A binder at this site had to reconcile two kinds of chemistry. The target, a cation transporter from a Candidatus Woesearchaeota archaeon (possibly just one domain of it), presented a helical face on which greasy leucine and isoleucine side chains lay beside aspartate and glutamate. Covering the greasy patch meant displacing water from charged groups that would then need new partners. The starting point was an 86-residue minibinder. Every effect on binding described here, like every structure, came from computation and was not measured.

Target sequence: MKKVNIKIKGMHCPSCEILIQDILEETEGVKKAKVSLKTNSAEIEFDEKEVQLDYLKSLIRQEGYKIE

Starting binder sequence: SKLAKLSRASLSKAARRERARERRELRAIARKIVAEIKREMGVESQRVGADGYVAMRNIRDENEDMSMEEATRMGRAEVRRIAAAQ

Predicted starting complex, target first:
Amino acid sequence: MKKVNIKIKGMHCPSCEILIQDILEETEGVKKAKVSLKTNSAEIEFDEKEVQLDYLKSLIRQEGYKIE
Amino acid sequence: SKLAKLSRASLSKAARRERARERRELRAIARKIVAEIKREMGVESQRVGADGYVAMRNIRDENEDMSMEEATRMGRAEVRRIAAAQ
Repeated sequence: MKKVNIKIKGMHCPSCEILIQDILEETEGVKKAKVSLKTNSAEIEFDEKEVQLDYLKSLIRQEGYKIE
Repeated sequence: SKLAKLSRASLSKAARRERARERRELRAIARKIVAEIKREMGVESQRVGADGYVAMRNIRDENEDMSMEEATRMGRAEVRRIAAAQ
């Protein structure tokens, strides 16, 4: 189980927060996800045996956001 | 009571998976609708995509008896309204 914080560019509205939150929470292996527009970041707790961080980043990038 | 708590925790896990599947389906439908409307109206906006998804999600969440087909129709109208405001 790993806990990371990633910076996400392009979140300019509350709907962006909700969309990314839903994407992360629906992914198997993700235990907890908290997306914050205020800090332009997502805090993710996940089982690295079930899901890779790079995969989660790719899902967010698919929606048109940038990861730092 | 402890029994109610345990029962809720079990259903919560199954309910979360079912909810995730439904939202995954909704997001796919929303993508198609947003792409259609962006093409029709010549709008290029990431915000329309996110707002469109949330609008459709909220319609379904607030109208649990509504069919997916009816929610899609209402969602398409709302996405058009959002795109026009751009």

Each trial altered the binder and was compared with the running best, initially the starting design.

According to the structural model, Y53Q in the first trial greatly decreased binding. Tyr53, on the binder's second helix, had rested against the target's Leu19 and Asp22 while hydrogen bonding to the latter. Glutamine can form hydrogen bonds but lacks a broad ring, which may have mattered. The variant could not be placed reliably on the target, and the starting design stayed.

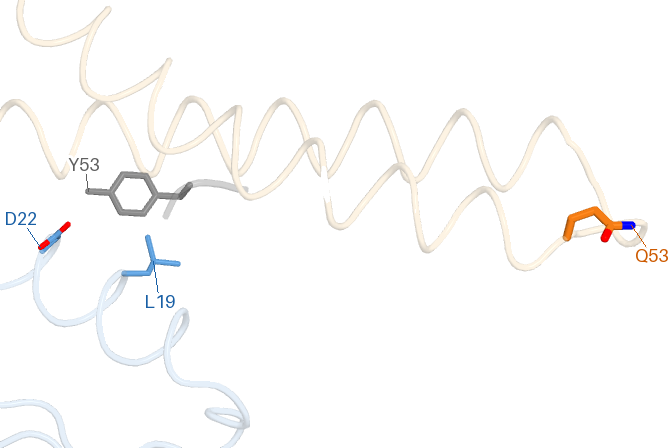
Y53Q, laid onto the earlier design's pose near target Leu19 and Asp22, with the old side chain gray, the new one orange and target residues blue. Here and below, any dashes link polar atoms that lie close in one sampled model; the discussion ignores those that don't recur across predictions.

When A30L and A71V were introduced together, the predicted complex was much tighter, and this became the running best. Neither position, on the first and third helices respectively, touched the target consistently before or after. Larger hydrophobic side chains may have firmed up the binder's fold, but the contacts offered no explanation, and neither substitution could be credited alone.

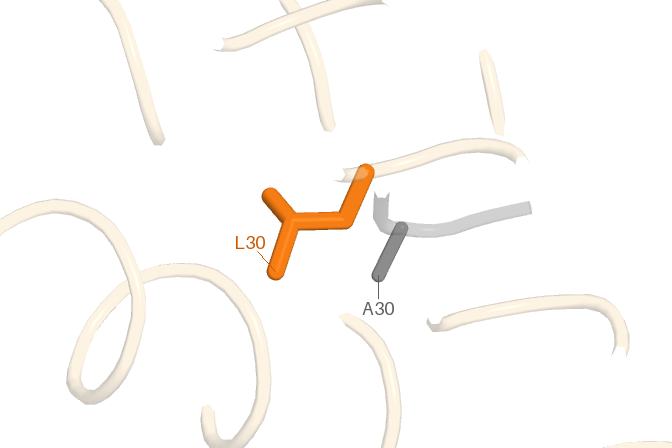
A30L, with no target residue close enough to draw.

If R27Y were made, the next trial suggested, binding would probably be badly compromised. Arg27, on the first helix, had lain across the target's Leu19 and Ile23 and formed a salt bridge with its Glu26. Tyrosine kept the hydrophobic contacts and hydrogen bonded to the target's Glu63, but gave up the salt bridge. The positive charge therefore seemed important, and arginine stayed.

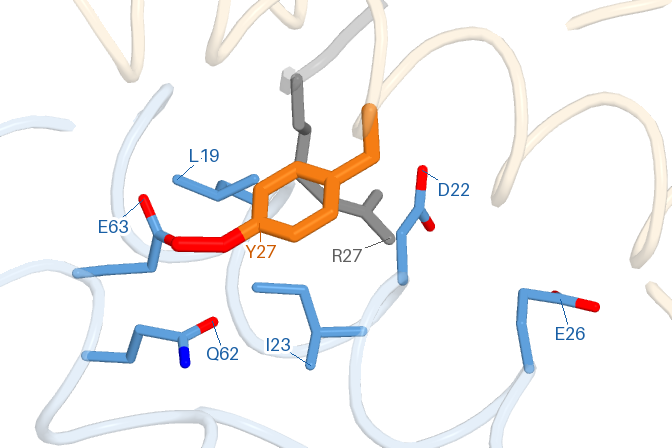
R27Y among target Leu19, Asp22, Ile23, Glu26, Gln62 and Glu63.

The model indicated that E22R left binding essentially unaffected. This first-helix position had no lasting contact with the target in either form, so the added positive charge found no partner. It was not kept.

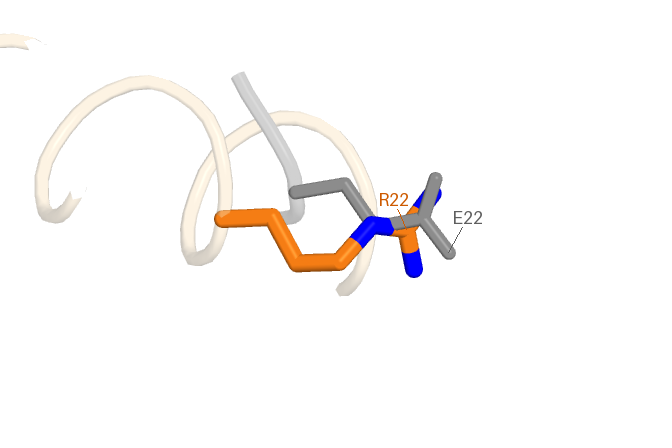
E22R, with no target residue within drawing range.

When R27H, Q46H and R57H were combined, the predicted complex was far weaker, with no trustworthy pose. Arg27 and Arg57 had paired with the target's Glu26 and Asp22, while Gln46, on the second helix, had hydrogen bonded to the backbone of its Gly64. Histidine, shorter than arginine and mostly uncharged, is a poor replacement in salt bridges, though the blame could not be divided. All three were discarded.

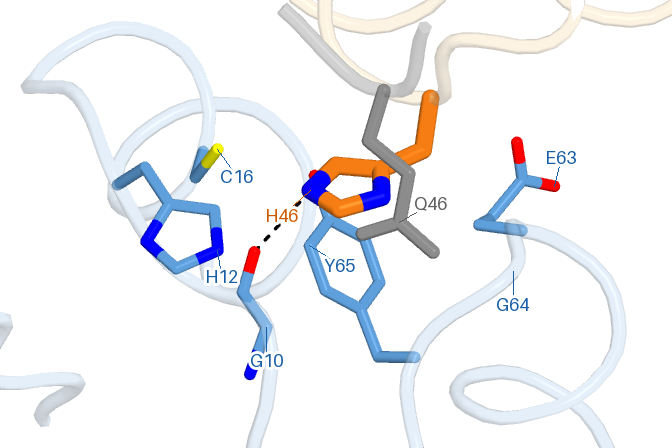
Q46H near target Gly10, His12, Cys16, Glu63, Gly64 and Tyr65.

With G49R, binding would probably be improved, and this variant became the running best. Gly49, on the second helix, had made no regular contact, whereas arginine grazed the target's Glu63 and Gly64. Later models showed it hydrogen bonding to the Glu63 backbone. A positive charge near this acidic edge may have helped, as may replacing a flexible glycine within a helix.

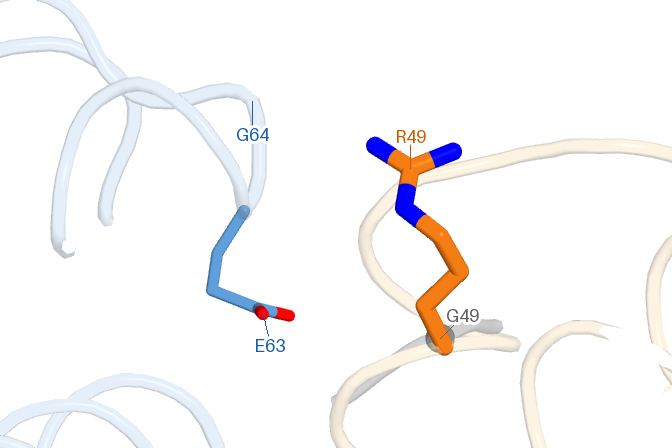
G49R beside target Glu63 and Gly64.

According to the model, D51Q made little difference to binding. Asp51, on the second helix, had hydrogen bonded to the target's Ser15, while glutamine only brushed Ser15 and Cys13. That bond appeared dispensable, and the running best was unchanged.

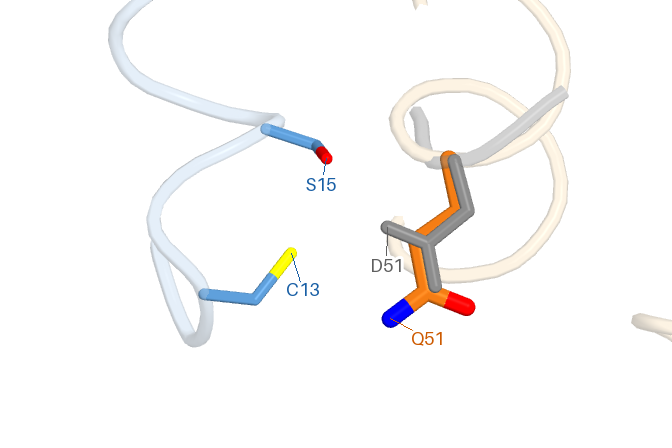
D51Q beside target Cys13 and Ser15.

When S7P, D51Q and D61E were introduced together, the predicted complex was tighter, and all three were carried forward. Gln51 behaved as before, and neither position 7, in a loop, nor position 61, on the second helix, engaged the target. However, the binder's Arg8 now hydrogen bonded to the backbone of the target's Glu25 and Val30. Proline may have steadied that loop, although no trial separated its effect from that of D61E.

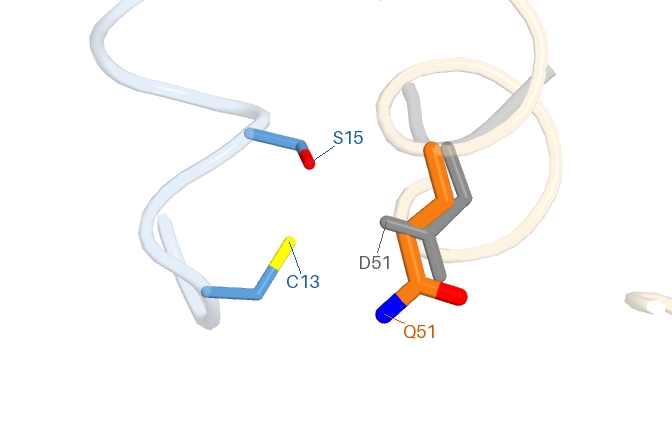
D51Q in the combined variant, beside target Cys13 and Ser15.

If Q46A and G75A were made, binding would probably be almost untouched. Ala46 lost the hydrogen bond to the target's Gly64 backbone but still nestled against Gly64 and Tyr65. Position 75, on the third helix, stayed clear of the target. Glutamine thus seemed optional at position 46, but the pair was not adopted.

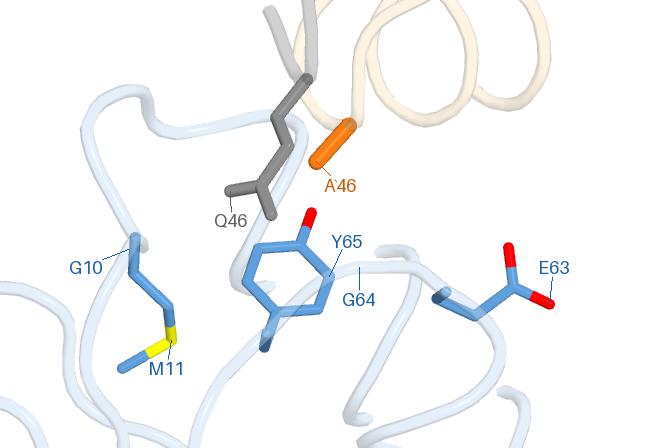
Q46A near target Gly10, Met11, Glu63, Gly64 and Tyr65.

In the model, A20H, R27A and Y53K together sharply decreased binding and left the pose uncertain. Ala20, on the first helix, had sat against the target's Glu26, where histidine would need more room. The other substitutions removed both the arginine and the ring that had covered the target's Leu19. Any of these could have contributed, and none was kept.

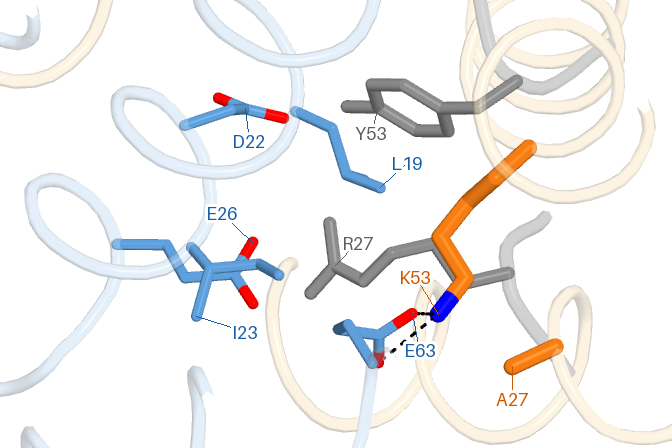
Y53K and R27A near target Leu19, Asp22, Ile23, Glu26 and Glu63.

When R23K and Y53N were introduced, the predicted complex was much weaker. Lys23, on the first helix, preserved the salt bridge to the target's Asp22 and added one to its Glu25. Asn53 still touched the target's Leu19 and hydrogen bonded to Asp22. Yet neither lay against Asp22 as its predecessor had, suggesting that polar links could not replace a close fit. Both were dropped.

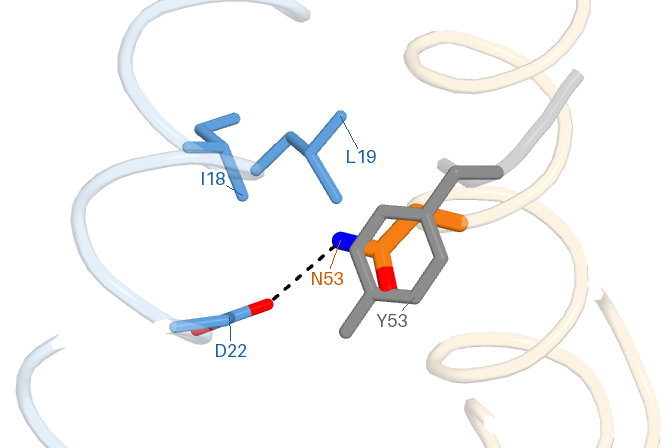
Y53N near target Ile18, Leu19 and Asp22.

With R24M, A50V and V54A, binding would probably be severely compromised. Met24, on the first helix, still leaned on the target's Glu26 but offered no charge. On the second helix, Val50 put more bulk against the target's Ser15 and Cys16, and Ala54 no longer reached its Ile18. Lost charge, crowding and lost hydrophobic contact were all plausible causes, and the set was rejected.

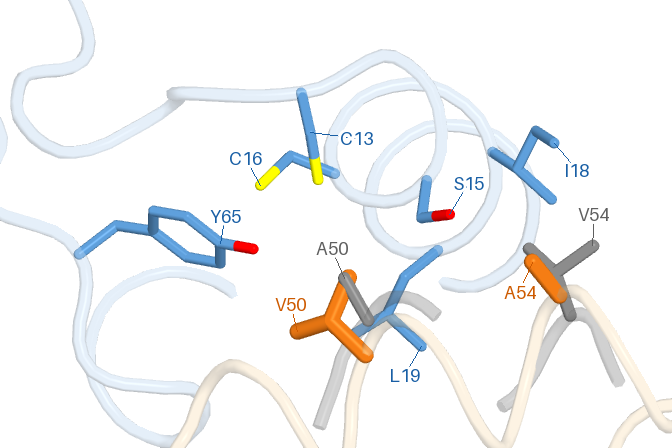
A50V and V54A near target Cys13, Ser15, Cys16, Ile18, Leu19 and Tyr65.

According to the model, R8I left binding about the same. Isoleucine kept contact with the target's Glu25 but lost the hydrogen bonds to the backbone of Glu25, Val30 and Lys31. Those bonds apparently added little, which cast doubt on them as the source of the earlier gain with S7P, D51Q and D61E. Arg8 was retained.

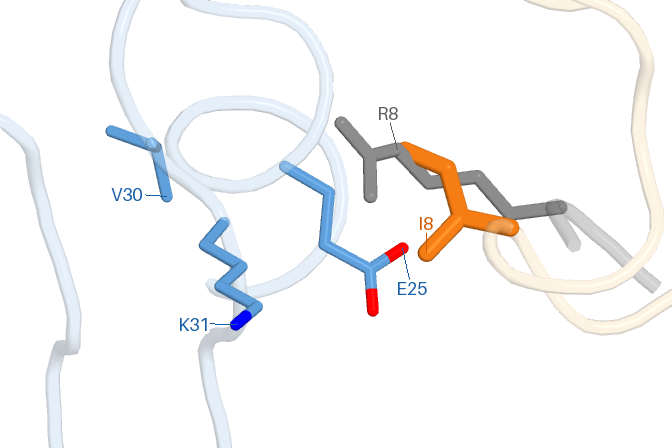
R8I near target Glu25, Val30 and Lys31.

When R17A, R49M and R57D were combined, the predicted complex was weaker. Ala17, on the first helix, gave up a salt bridge to the target's Glu28, and Met49 lost the hydrogen bond to its Glu63 backbone. Asp57, on the second helix, replaced a salt bridge to the target's Asp22 with a nearby like charge. Each change made the binder less positive, a likely handicap against this acidic face, and the arginines stayed.

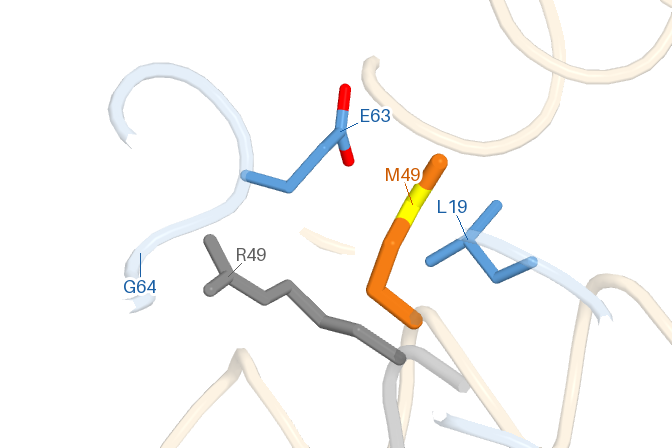
R49M near target Leu19, Glu63 and Gly64.

If R31T and Y53R were made, binding would probably be greatly reduced. Thr31, on the first helix, lost only a glancing contact with the target's Glu63. Arg53 touched the target's Leu19 and formed salt bridges with Asp22 and Glu26, but the binder's Arg27 slipped off Leu19. Even with the added charge pairing, the missing ring was a reasonable suspect, given the Y53Q result. The running best stood.

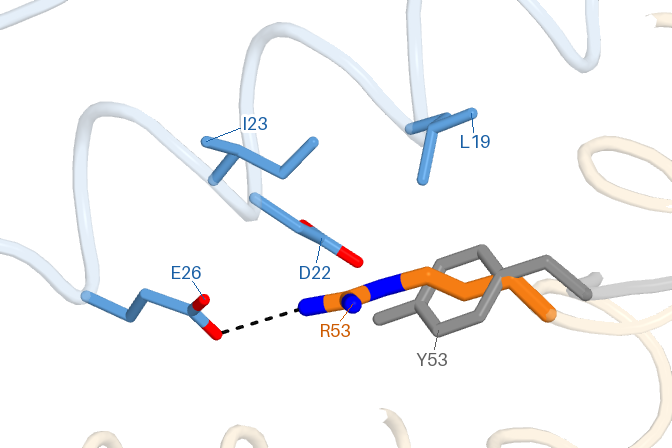
Y53R among target Leu19, Asp22, Ile23 and Glu26.

The model indicated that A20S, R23S and R27N greatly decreased binding. Ser20 hydrogen bonded to the target's Glu25 backbone, and Ser23 and Asn27 to its Glu26. In exchange, the salt bridges from positions 23 and 27 vanished, along with position 27's cover of the target's Leu19 and Ile23. Short, neutral side chains seemed poor substitutes for arginine, and these were set aside.

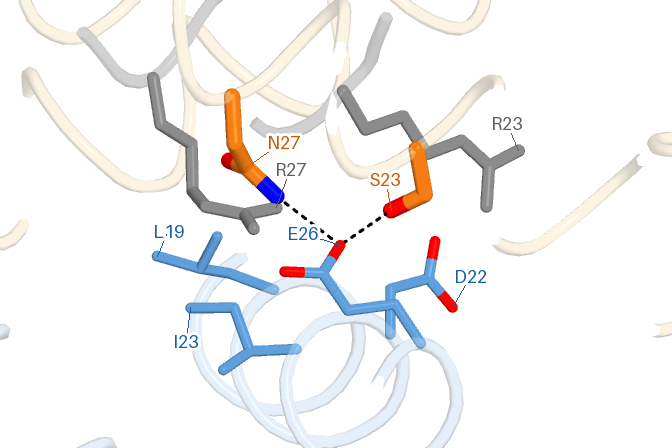
R27N and R23S near target Leu19, Asp22, Ile23 and Glu26.

When R27Y, Q46L and A50Y were introduced, the predicted complex was far weaker. Tyr50 spread over the target's Ser15, Cys16, Leu19 and Tyr65, hydrogen bonding to Tyr65 and the Glu63 backbone. Leu46 lost its hold on the target's Gly64 and Tyr65, and Tyr27 again lacked the salt bridge to its Glu26. Since R27Y alone had been very costly, the other two could not be judged, and none was kept.

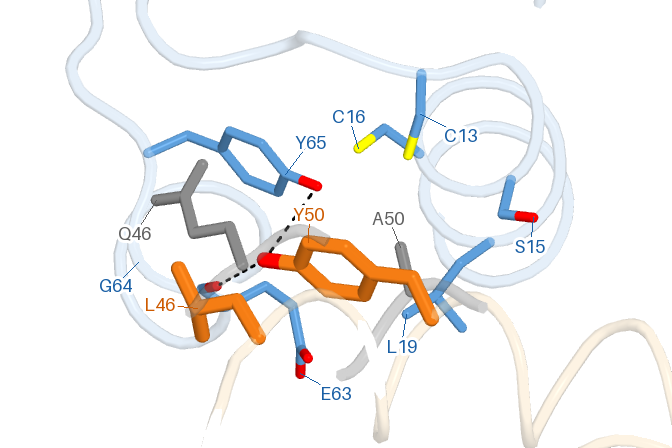
A50Y and Q46L near target Cys13, Ser15, Cys16, Leu19, Glu63, Gly64 and Tyr65.

The best design overall carried S7P, A30L, G49R, D51Q, D61E and A71V. It was predicted to bind far better than the starting design, with a confidently modelled interface.

Final binder sequence: SKLAKLPRASLSKAARRERARERRELRAILRKIVAEIKREMGVESQRVRAQGYVAMRNIREENEDMSMEEVTRMGRAEVRRIAAAQ

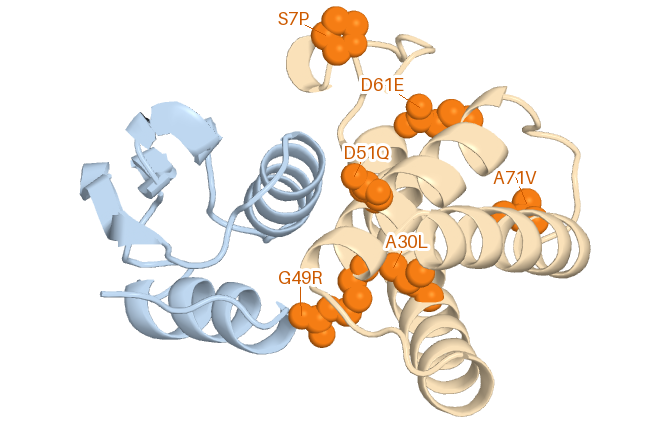
The final complex, with the target pale blue, the binder pale orange and the side chains that differ from the start as orange spheres.

The predictions favored side chains that served both chemistries of the target at once. The clearest were the binder's Tyr53, with a ring over the target's Leu19 and a hydrogen bond to Asp22, and Arg27, with a long stem over Leu19 and Ile23 and a charge for Glu26. Arginine at position 49 was favored near the target's Glu63. Evidence from combined substitutions also supported the binder's Arg23 and Arg57 facing Asp22, a small Ala50 against Ser15 and Cys16, and a hydrophobic Val54 reaching Ile18. Away from the interface, Leu30 and Val71 were favored as a pair, while positions 8, 22, 46 and 51 tolerated some change. The predictions argued against replacing Tyr53 or Arg27, placing negative charge beside the target's Asp22, and trading close packing for extra polar contacts.